How does a binder grip a surface that is part strand edge and part helix? The strand offers backbone groups for hydrogen bonding, while the helix beside it presents a mix of greasy, polar and charged side chains. That is the problem posed by this site on a STAS domain-containing protein from Sphingomonadales, and the binder facing it is a nanobody.

Target sequence: MVVVFGESANIRAIEGIRTTLLEAFQLHDDLELDVSQVAEADLSFLQLIEAARKFAATEGKRIRLTAPATASLAALLDRAGILAGDPAGIDDFWLKGDVQ

Starting nanobody: QVQLQESGGGLVQPGGSLRLSCAASGSIRSILAMGWYRQTPGNQRELVATIADVDVELYADSLKGRFTISRENAENTVYLQMNSLKPEDTAIYYCKYRIRLLSGPENTYWGQGTQVTVSS

Co-folded model of the target and the binder:
Amino acid sequence: MVVVFGESANIRAIEGIRTTLLEAFQLHDDLELDVSQVAEADLSFLQLIEAARKFAATEGKRIRLTAPATASLAALLDRAGILAGDPAGIDDFWLKGDVQ
Amino acid sequence: QVQLQESGGGLVQPGGSLRLSCAASGSIRSILAMGWYRQTPGNQRELVATIADVDVELYADSLKGRFTISRENAENTVYLQMNSLKPEDTAIYYCKYRIRLLSGPENTYWGQGTQVTVSS
Repeated sequence: MVVVFGESANIRAIEGIRTTLLEAFQLHDDLELDVSQVAEADLSFLQLIEAARKFAATEGKRIRLTAPATASLAALLDRAGILAGDPAGIDDFWLKGDVQ
Repeated sequence: QVQLQESGGGLVQPGGSLRLSCAASGSIRSILAMGWYRQTPGNQRELVATIADVDVELYADSLKGRFTISRENAENTVYLQMNSLKPEDTAIYYCKYRIRLLSGPENTYWGQGTQVTVSS
């Protein structure tokens, strides 16, 4: 399943995004997230994606980005302190994406 | 109290394109999600694409890049643009809406289906 995010991935959109991710996981065990169009994101989006990563790990499911995070999204990750000291592969998830 | 009108199906040659549309009418307070499913004889309906009430879309892996979902909120209409059609895309296509009525709970609504046939 491929999930495509629009330009705004923030608190106003978060419930719709959450519902879409849950539906996708019910239909398939392997999700690809396309964040290439995201121009406006906030901490709520980052926290939701982290929750989805943890949920997938618990359920034996997979989640990955189609491409590395954009510069704006990477800057938000850095400001939020999410990228430091990653024993669980969070930096690889956001910054390397799908290298196929 | 809700009616879905599907259109745009038909016969097309391999490599061709079709655009499906599905308009919702009736006692609608809000539309929570819109989508397209397809079904071949003897099989369950399968997801093609969905779009939420925000700009997030979900696609089946094999269809991304060929099929695009979009919506027109002023007319309560969802579209499916189907490009580079293949014989295996032959199916009945159903629109699906999740709708909150003016009074009452949220419900799921299905269209009657429109046939798409991809053949030489």

Nothing here is measured in a lab: both the structures and the verdict on each change are computer predictions. Residues are numbered sequentially along each chain, not by an antibody scheme.

At the start, the nanobody's second binding loop, CDR2, runs alongside the target's first strand. Binder D55, E57 and Y59 form backbone hydrogen bonds with target G6, V4 and V2, while binder V54, V56 and L58 reach the helix. Each variant is built on and compared with the reference, the best design so far.

## A33S/E57M

Binder A33, in CDR1, has no lasting contact with the target, and E57 pairs with target V4 through its backbone. What do serine and methionine do in their places?

Result: The variant is a better predicted binder and becomes the reference. M57 keeps the backbone bond and adds packing against target V4, while S33 stays out of contact. A nonpolar side chain plausibly suits the valine better than a charged one, though the two changes are not tested separately.

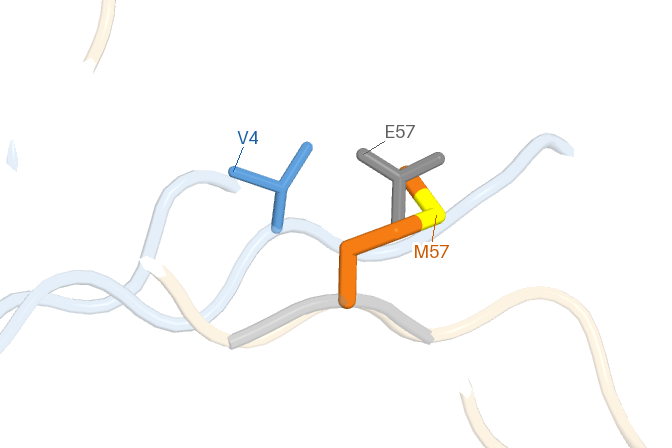
E57M beside target V4, with the old side chain in gray, the new one in orange and target residues in blue. Only one of the repeated predictions is pictured each time, with dashes for its possible hydrogen bonds; the text follows the consensus of the predictions, so the two can differ.

## Y59F

Binder Y59 bonds to the backbone of target V2 and rests against target V4. Does removing its hydroxyl matter?

Result: This is a poorer predicted binder, so the reference stands. F59 keeps both interactions, and binder D55 stops packing against target G6. These contacts do not clearly explain the drop.

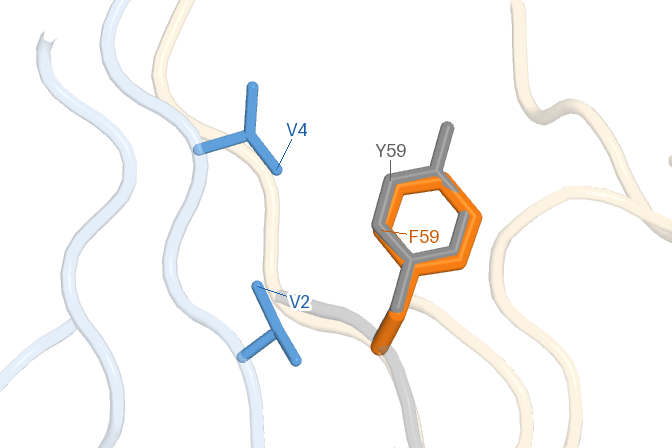
Y59F with target V2 and V4.

## A52D

Binder A52 only grazes G16 and T20 on the target helix. How does aspartate fare there?

Result: It gives a better predicted binder and is carried forward. D52 hydrogen bonds to target T20, probably supplying a polar partner that alanine cannot. Binder V54 also gains contact with target I17, and binder L58 with target T20, although D55 loses its packing against target G6.

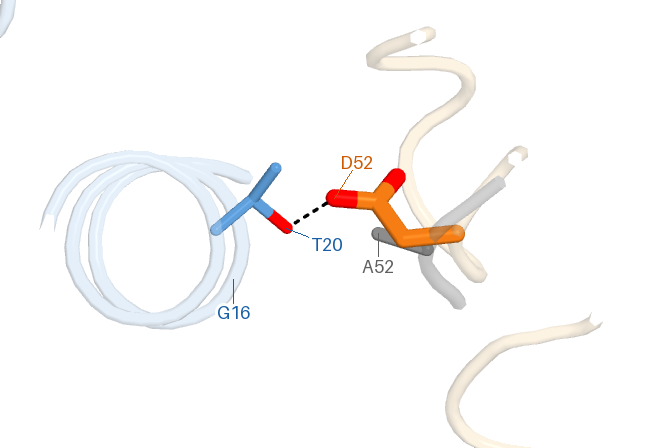
A52D with target G16 and T20.

## D55S/L58Y/R98Y

Binder D55 bonds to the backbone of target G6, L58 nestles among target M1, V3, T20 and A24, and R98 in CDR3 forms a salt bridge with target E23. What happens with a serine and two tyrosines?

Result: The variant is a far poorer predicted binder and is dropped. It cannot be placed reliably on the target. Crowding at position 58 and loss of the charge pair are both possible causes.

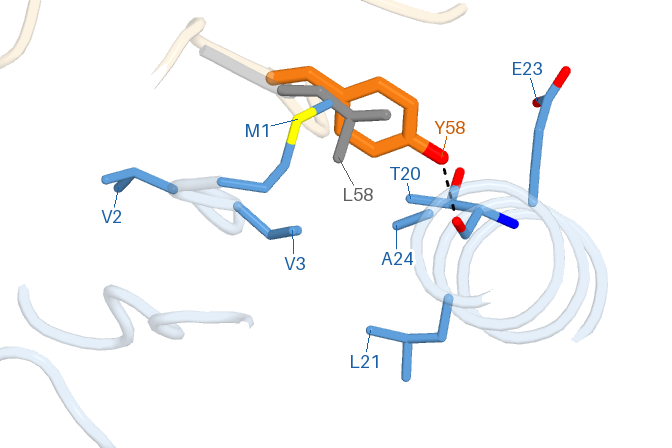
L58Y among target residues including M1, V3, T20 and A24.

## V56Y/Y59F

Binder V56 sits against target F5, I17 and T20, while Y59 meets target V2 and V4. What if the first gains an aromatic ring and the second loses its hydroxyl?

Result: Together they make a much poorer predicted binder, and neither is kept. Y56 touches target F5, G6 and I17 and bonds to the backbone of target S8. However, binder D55 loses its backbone bond, and V54 loses target G16 and I17. The ring may displace its neighbors, but Y59F already carries a cost alone.

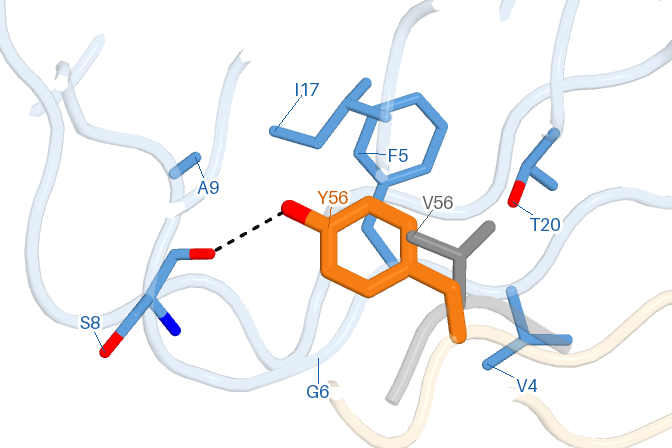
V56Y with nearby target residues including F5, G6, S8 and I17.

## D55E/M57P/L58I

Binder D55 and M57 pair with the backbone of target G6 and V4, and L58 lies between the target's strand and helix. How does this stretch respond to glutamate, proline and isoleucine?

Result: A far poorer predicted binder emerges, with no dependable binding geometry, and the reference is unchanged. Proline is the natural suspect, since it lacks the backbone NH used in strand pairing, but this variant does not isolate it.

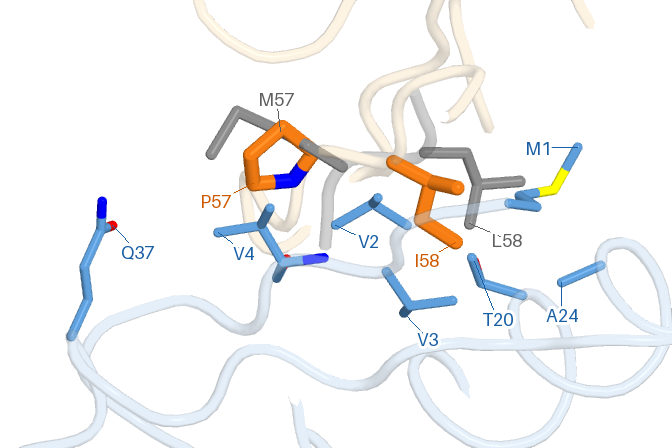
L58I and M57P, laid onto the earlier design's pose, near target M1, V3, V4, T20 and A24.

## M34A/D55N/Y59W

Binder M34 makes no persistent target contact, D55 bonds to target G6, and Y59 meets target V2 and V4. What follows from alanine, asparagine and tryptophan?

Result: This combination is a better predicted binder and the new reference. N55 and W59 retain their backbone bonds, W59 gives up the packing against target V4, and A34 remains out of contact. Target E23 now touches binder L58 and forms a salt bridge with binder K96. Those indirect gains may explain the improvement, which cannot be assigned to any single change.

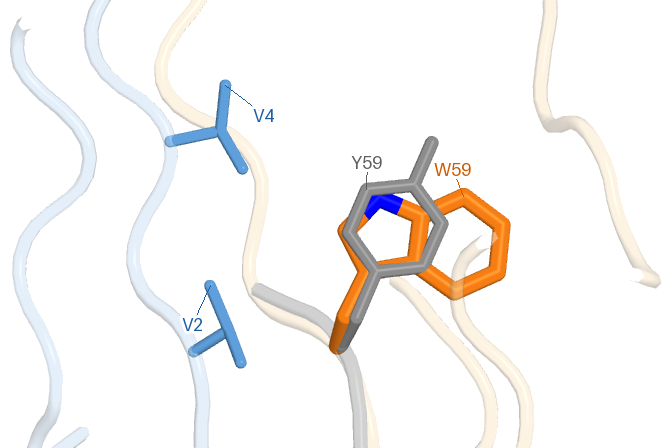
Y59W with target V2 and V4.

## N55Y/V56L

Binder N55 holds the backbone of target G6, and V56 fits against target F5, I17 and T20. What is the effect of enlarging both?

Result: The pair yields a far poorer predicted binder and is set aside. Y55 loses the backbone bond and merely brushes target V4 and G6. L56 keeps the valine's partners and adds target V3, but binder V54 loses target I17 and binder L58 loses target E23. The extra bulk seems to unsettle the loop.

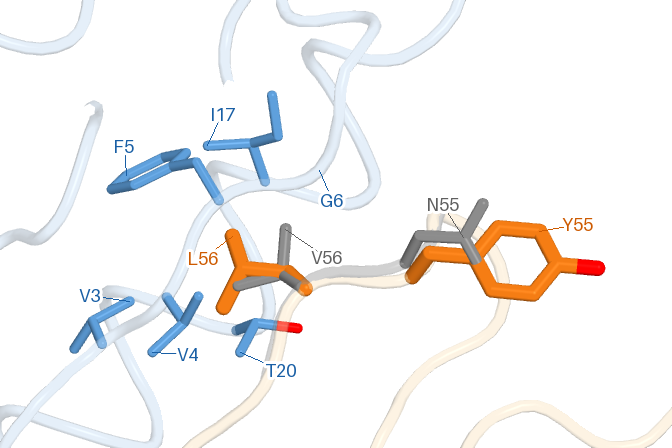
V56L and N55Y with target V3, V4, F5, G6, I17 and T20.

## M57R/L58W

Binder M57 bonds to and leans on target V4, while L58 contacts target M1, V3, T20, E23 and A24. How do arginine and tryptophan compare?

Result: They produce a much poorer predicted binder with an uncertain placement, so the reference holds. Tryptophan may be too large for the leucine's space, and arginine returns a charge to the position beside target V4.

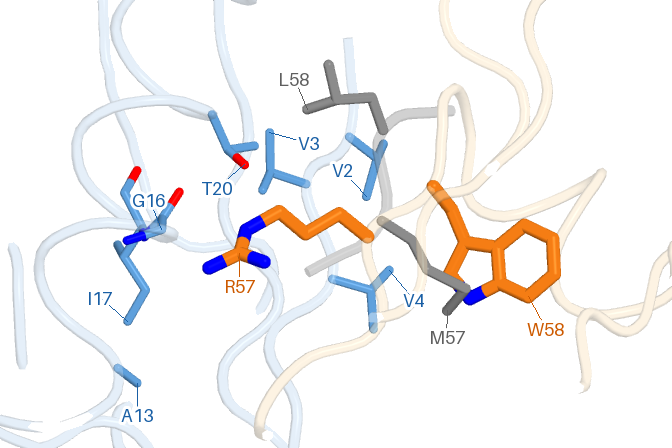
L58W and M57R with target residues including V3, V4, I17 and T20.

## L58D/W59Y

Binder L58 has largely nonpolar surroundings bordered by target E23, and W59 pairs with target V2. What comes of aspartate at 58 and the original tyrosine at 59?

Result: This is a far poorer predicted binder and is not kept. No trustworthy complex emerges. A carboxylate would probably be costly to bury here, especially near target E23, though the change at 59 may contribute.

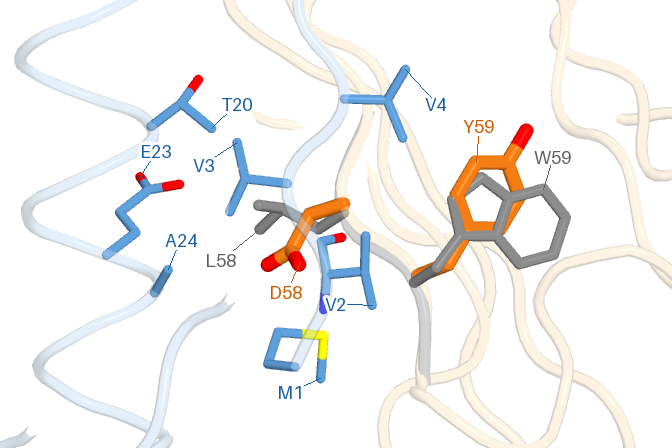
L58D and W59Y with target residues including V2, V3, V4, T20 and E23.

## V54D/L58Y/K96A

Binder V54 covers target A13, G16 and I17, L58 bridges the target's strand and helix, and K96 pairs with target E23. What if they become aspartate, tyrosine and alanine?

Result: The reference stays, as this is a far poorer predicted binder whose position on the target is unresolved. Each change has a plausible cost: charge on a nonpolar patch, added bulk, and a missing salt bridge.

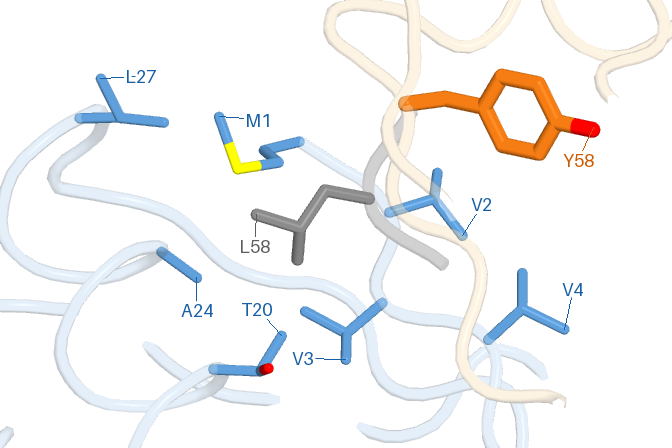
L58Y, laid onto the earlier design's pose, near target M1, V3, T20, A24 and L27.

## L58I

Binder L58 touches target M1, V3, T20, E23 and A24. Does it matter if the side chain keeps its size but branches differently?

Result: The variant is a comparable predicted binder, and the reference keeps leucine. I58 trades target V3 for L27 and retains the other contacts. This suggests that isoleucine alone does not account for the outcome of D55E/M57P/L58I.

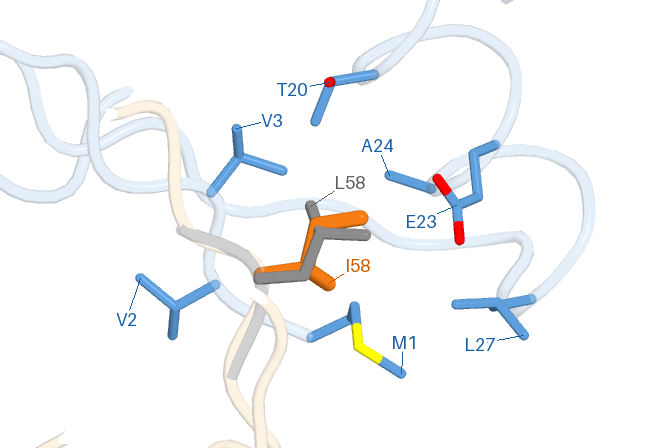
L58I with target residues including M1, V3, T20, A24 and L27.

## D53S

Binder D53 lies in CDR2 but has no regular partner on the target. What does replacing it with an uncharged serine do?

Result: It makes neither a better nor a poorer predicted binder, and D53 stays. S53 also finds no regular partner, which likely explains the indifference.

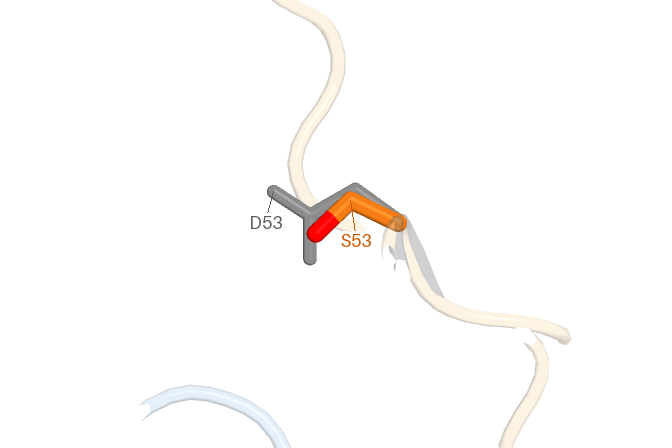
D53S, with no target residue close enough to be drawn.

## D52N

Binder D52 hydrogen bonds to target T20. How does its neutral counterpart, asparagine, behave?

Result: The two are about equal as predicted binders, so D52 remains. N52 keeps the bond and adds one to the backbone of target G16, while binder V54 loses target I17. Hydrogen bonding appears to matter more here than negative charge.

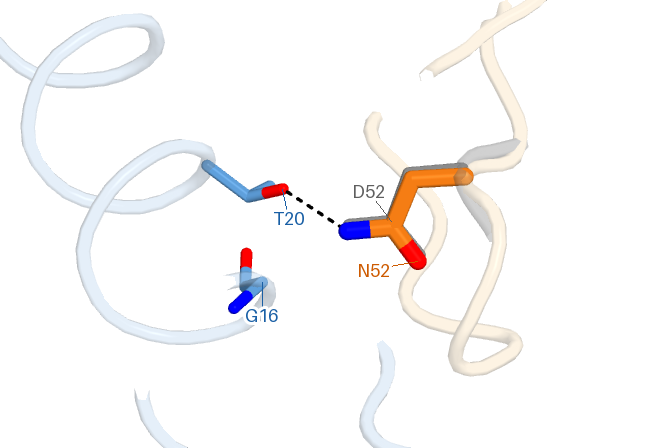
D52N with target G16 and T20.

## R98K

In the current reference, binder R98 only skims target T19 and E23. Does the kind of positive side chain make a difference?

Result: Lysine gives a similar predicted binder and is not adopted. K98 lightly touches target E23, and binder L58 loses its contact with that residue. Position 98 seems peripheral in this design.

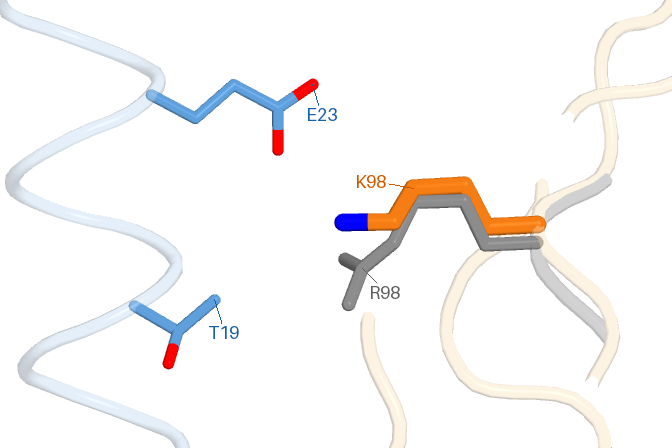
R98K with target T19 and E23.

## D52T/W59Y

Binder D52 bonds to target T20, and W59 to the backbone of target V2. What happens with threonine and tyrosine?

Result: The variant is a poorer predicted binder and is discarded. T52 touches target T20 without the hydrogen bond, while Y59 keeps its backbone bond and regains target V4. Binder L58 loses target E23, and framework residues D61 and K64 lose their hold on target V2. The missing bond at 52 is a plausible cause, but either change could be responsible.

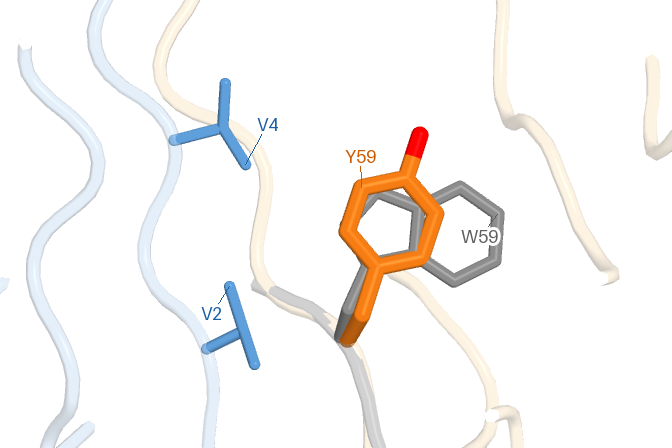
W59Y with target V2 and V4.

## L58Y

Binder L58, set among target M1, V3, T20, E23 and A24, has so far become tyrosine only alongside other changes. What does tyrosine do alone?

Result: By itself it makes a far poorer predicted binder, and leucine stays. Y58 contacts target M1, V3, T20 and L27 and hydrogen bonds to target E23. Yet the salt bridges from binder K64 to target D34 and from binder K96 to target E23 both disappear. The ring probably fits only by shifting the wider interface.

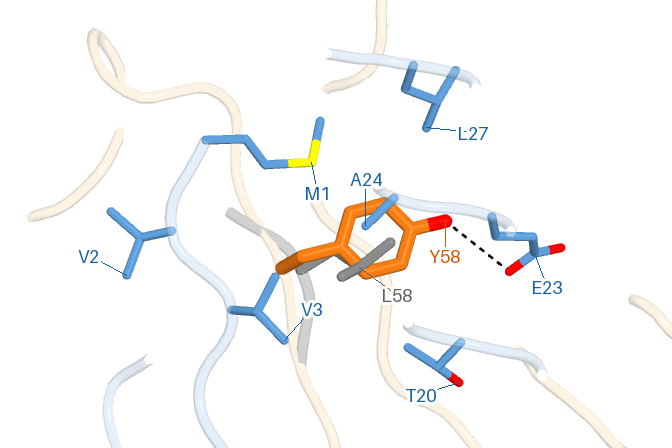
L58Y with target residues including M1, V3, T20, E23 and L27.

## L58F

Binder L58 occupies the same space between target V3, T20 and their neighbors. How does a ring without the hydroxyl fare?

Result: Phenylalanine also gives a much poorer predicted binder, with no reliable docking arrangement, and the reference is retained. Taken with tyrosine and isoleucine, this points to the ring's size and shape as the likely problem.

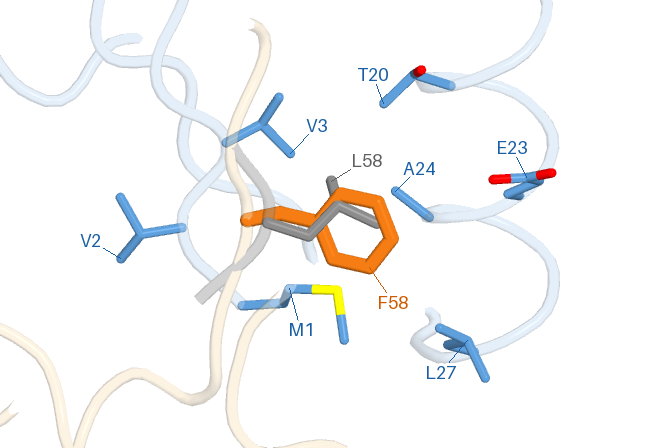
L58F with target residues including M1, V3, T20, E23 and A24.

## The final design

The best design overall carries A33S/M34A/A52D/D55N/E57M/Y59W and is a far better predicted binder than the starting nanobody.

Final sequence: QVQLQESGGGLVQPGGSLRLSCAASGSIRSILSAGWYRQTPGNQRELVATIDDVNVMLWADSLKGRFTISRENAENTVYLQMNSLKPEDTAIYYCKYRIRLLSGPENTYWGQGTQVTVSS

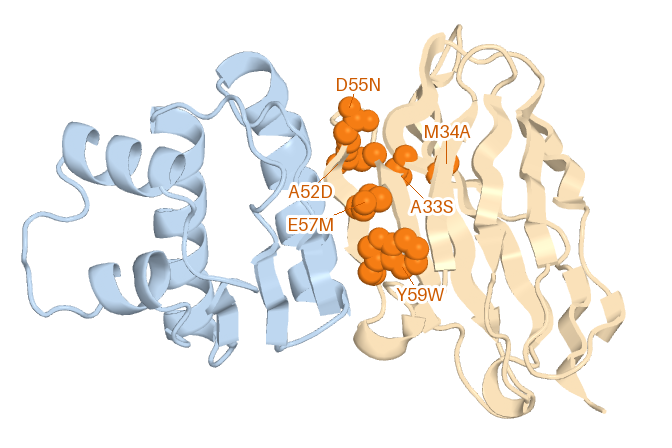
The final complex, with the target in pale blue, the binder in pale orange and side chains that differ from the start as orange spheres.

## What this target wants

The predictions favor a CDR2 that pairs with the target's backbone, joining binder positions 55, 57 and 59 to target G6, V4 and V2. Aspartate or asparagine serves at 55, methionine at 57, and tryptophan or tyrosine at 59, where phenylalanine does less well than tyrosine.

Toward the helix, they favor modest aliphatic side chains: valine at binder 54 and 56, and leucine or isoleucine at 58. Binder position 52 does best with a hydrogen bond partner for target T20, either aspartate or asparagine. Around this core, binder L47 and D61 hold the target's N-terminus, and binder K64 and K96 pair with target D34 and E23.

The clearest thing to avoid is an aromatic ring at binder 58. The predictions also disfavor variants with aspartate at 54 or 58, proline at 57, or extra bulk at 55 and 56, although those changes appear only in combinations. A new local contact is not expected to help if it comes at the expense of the backbone pairing or the surrounding salt bridges.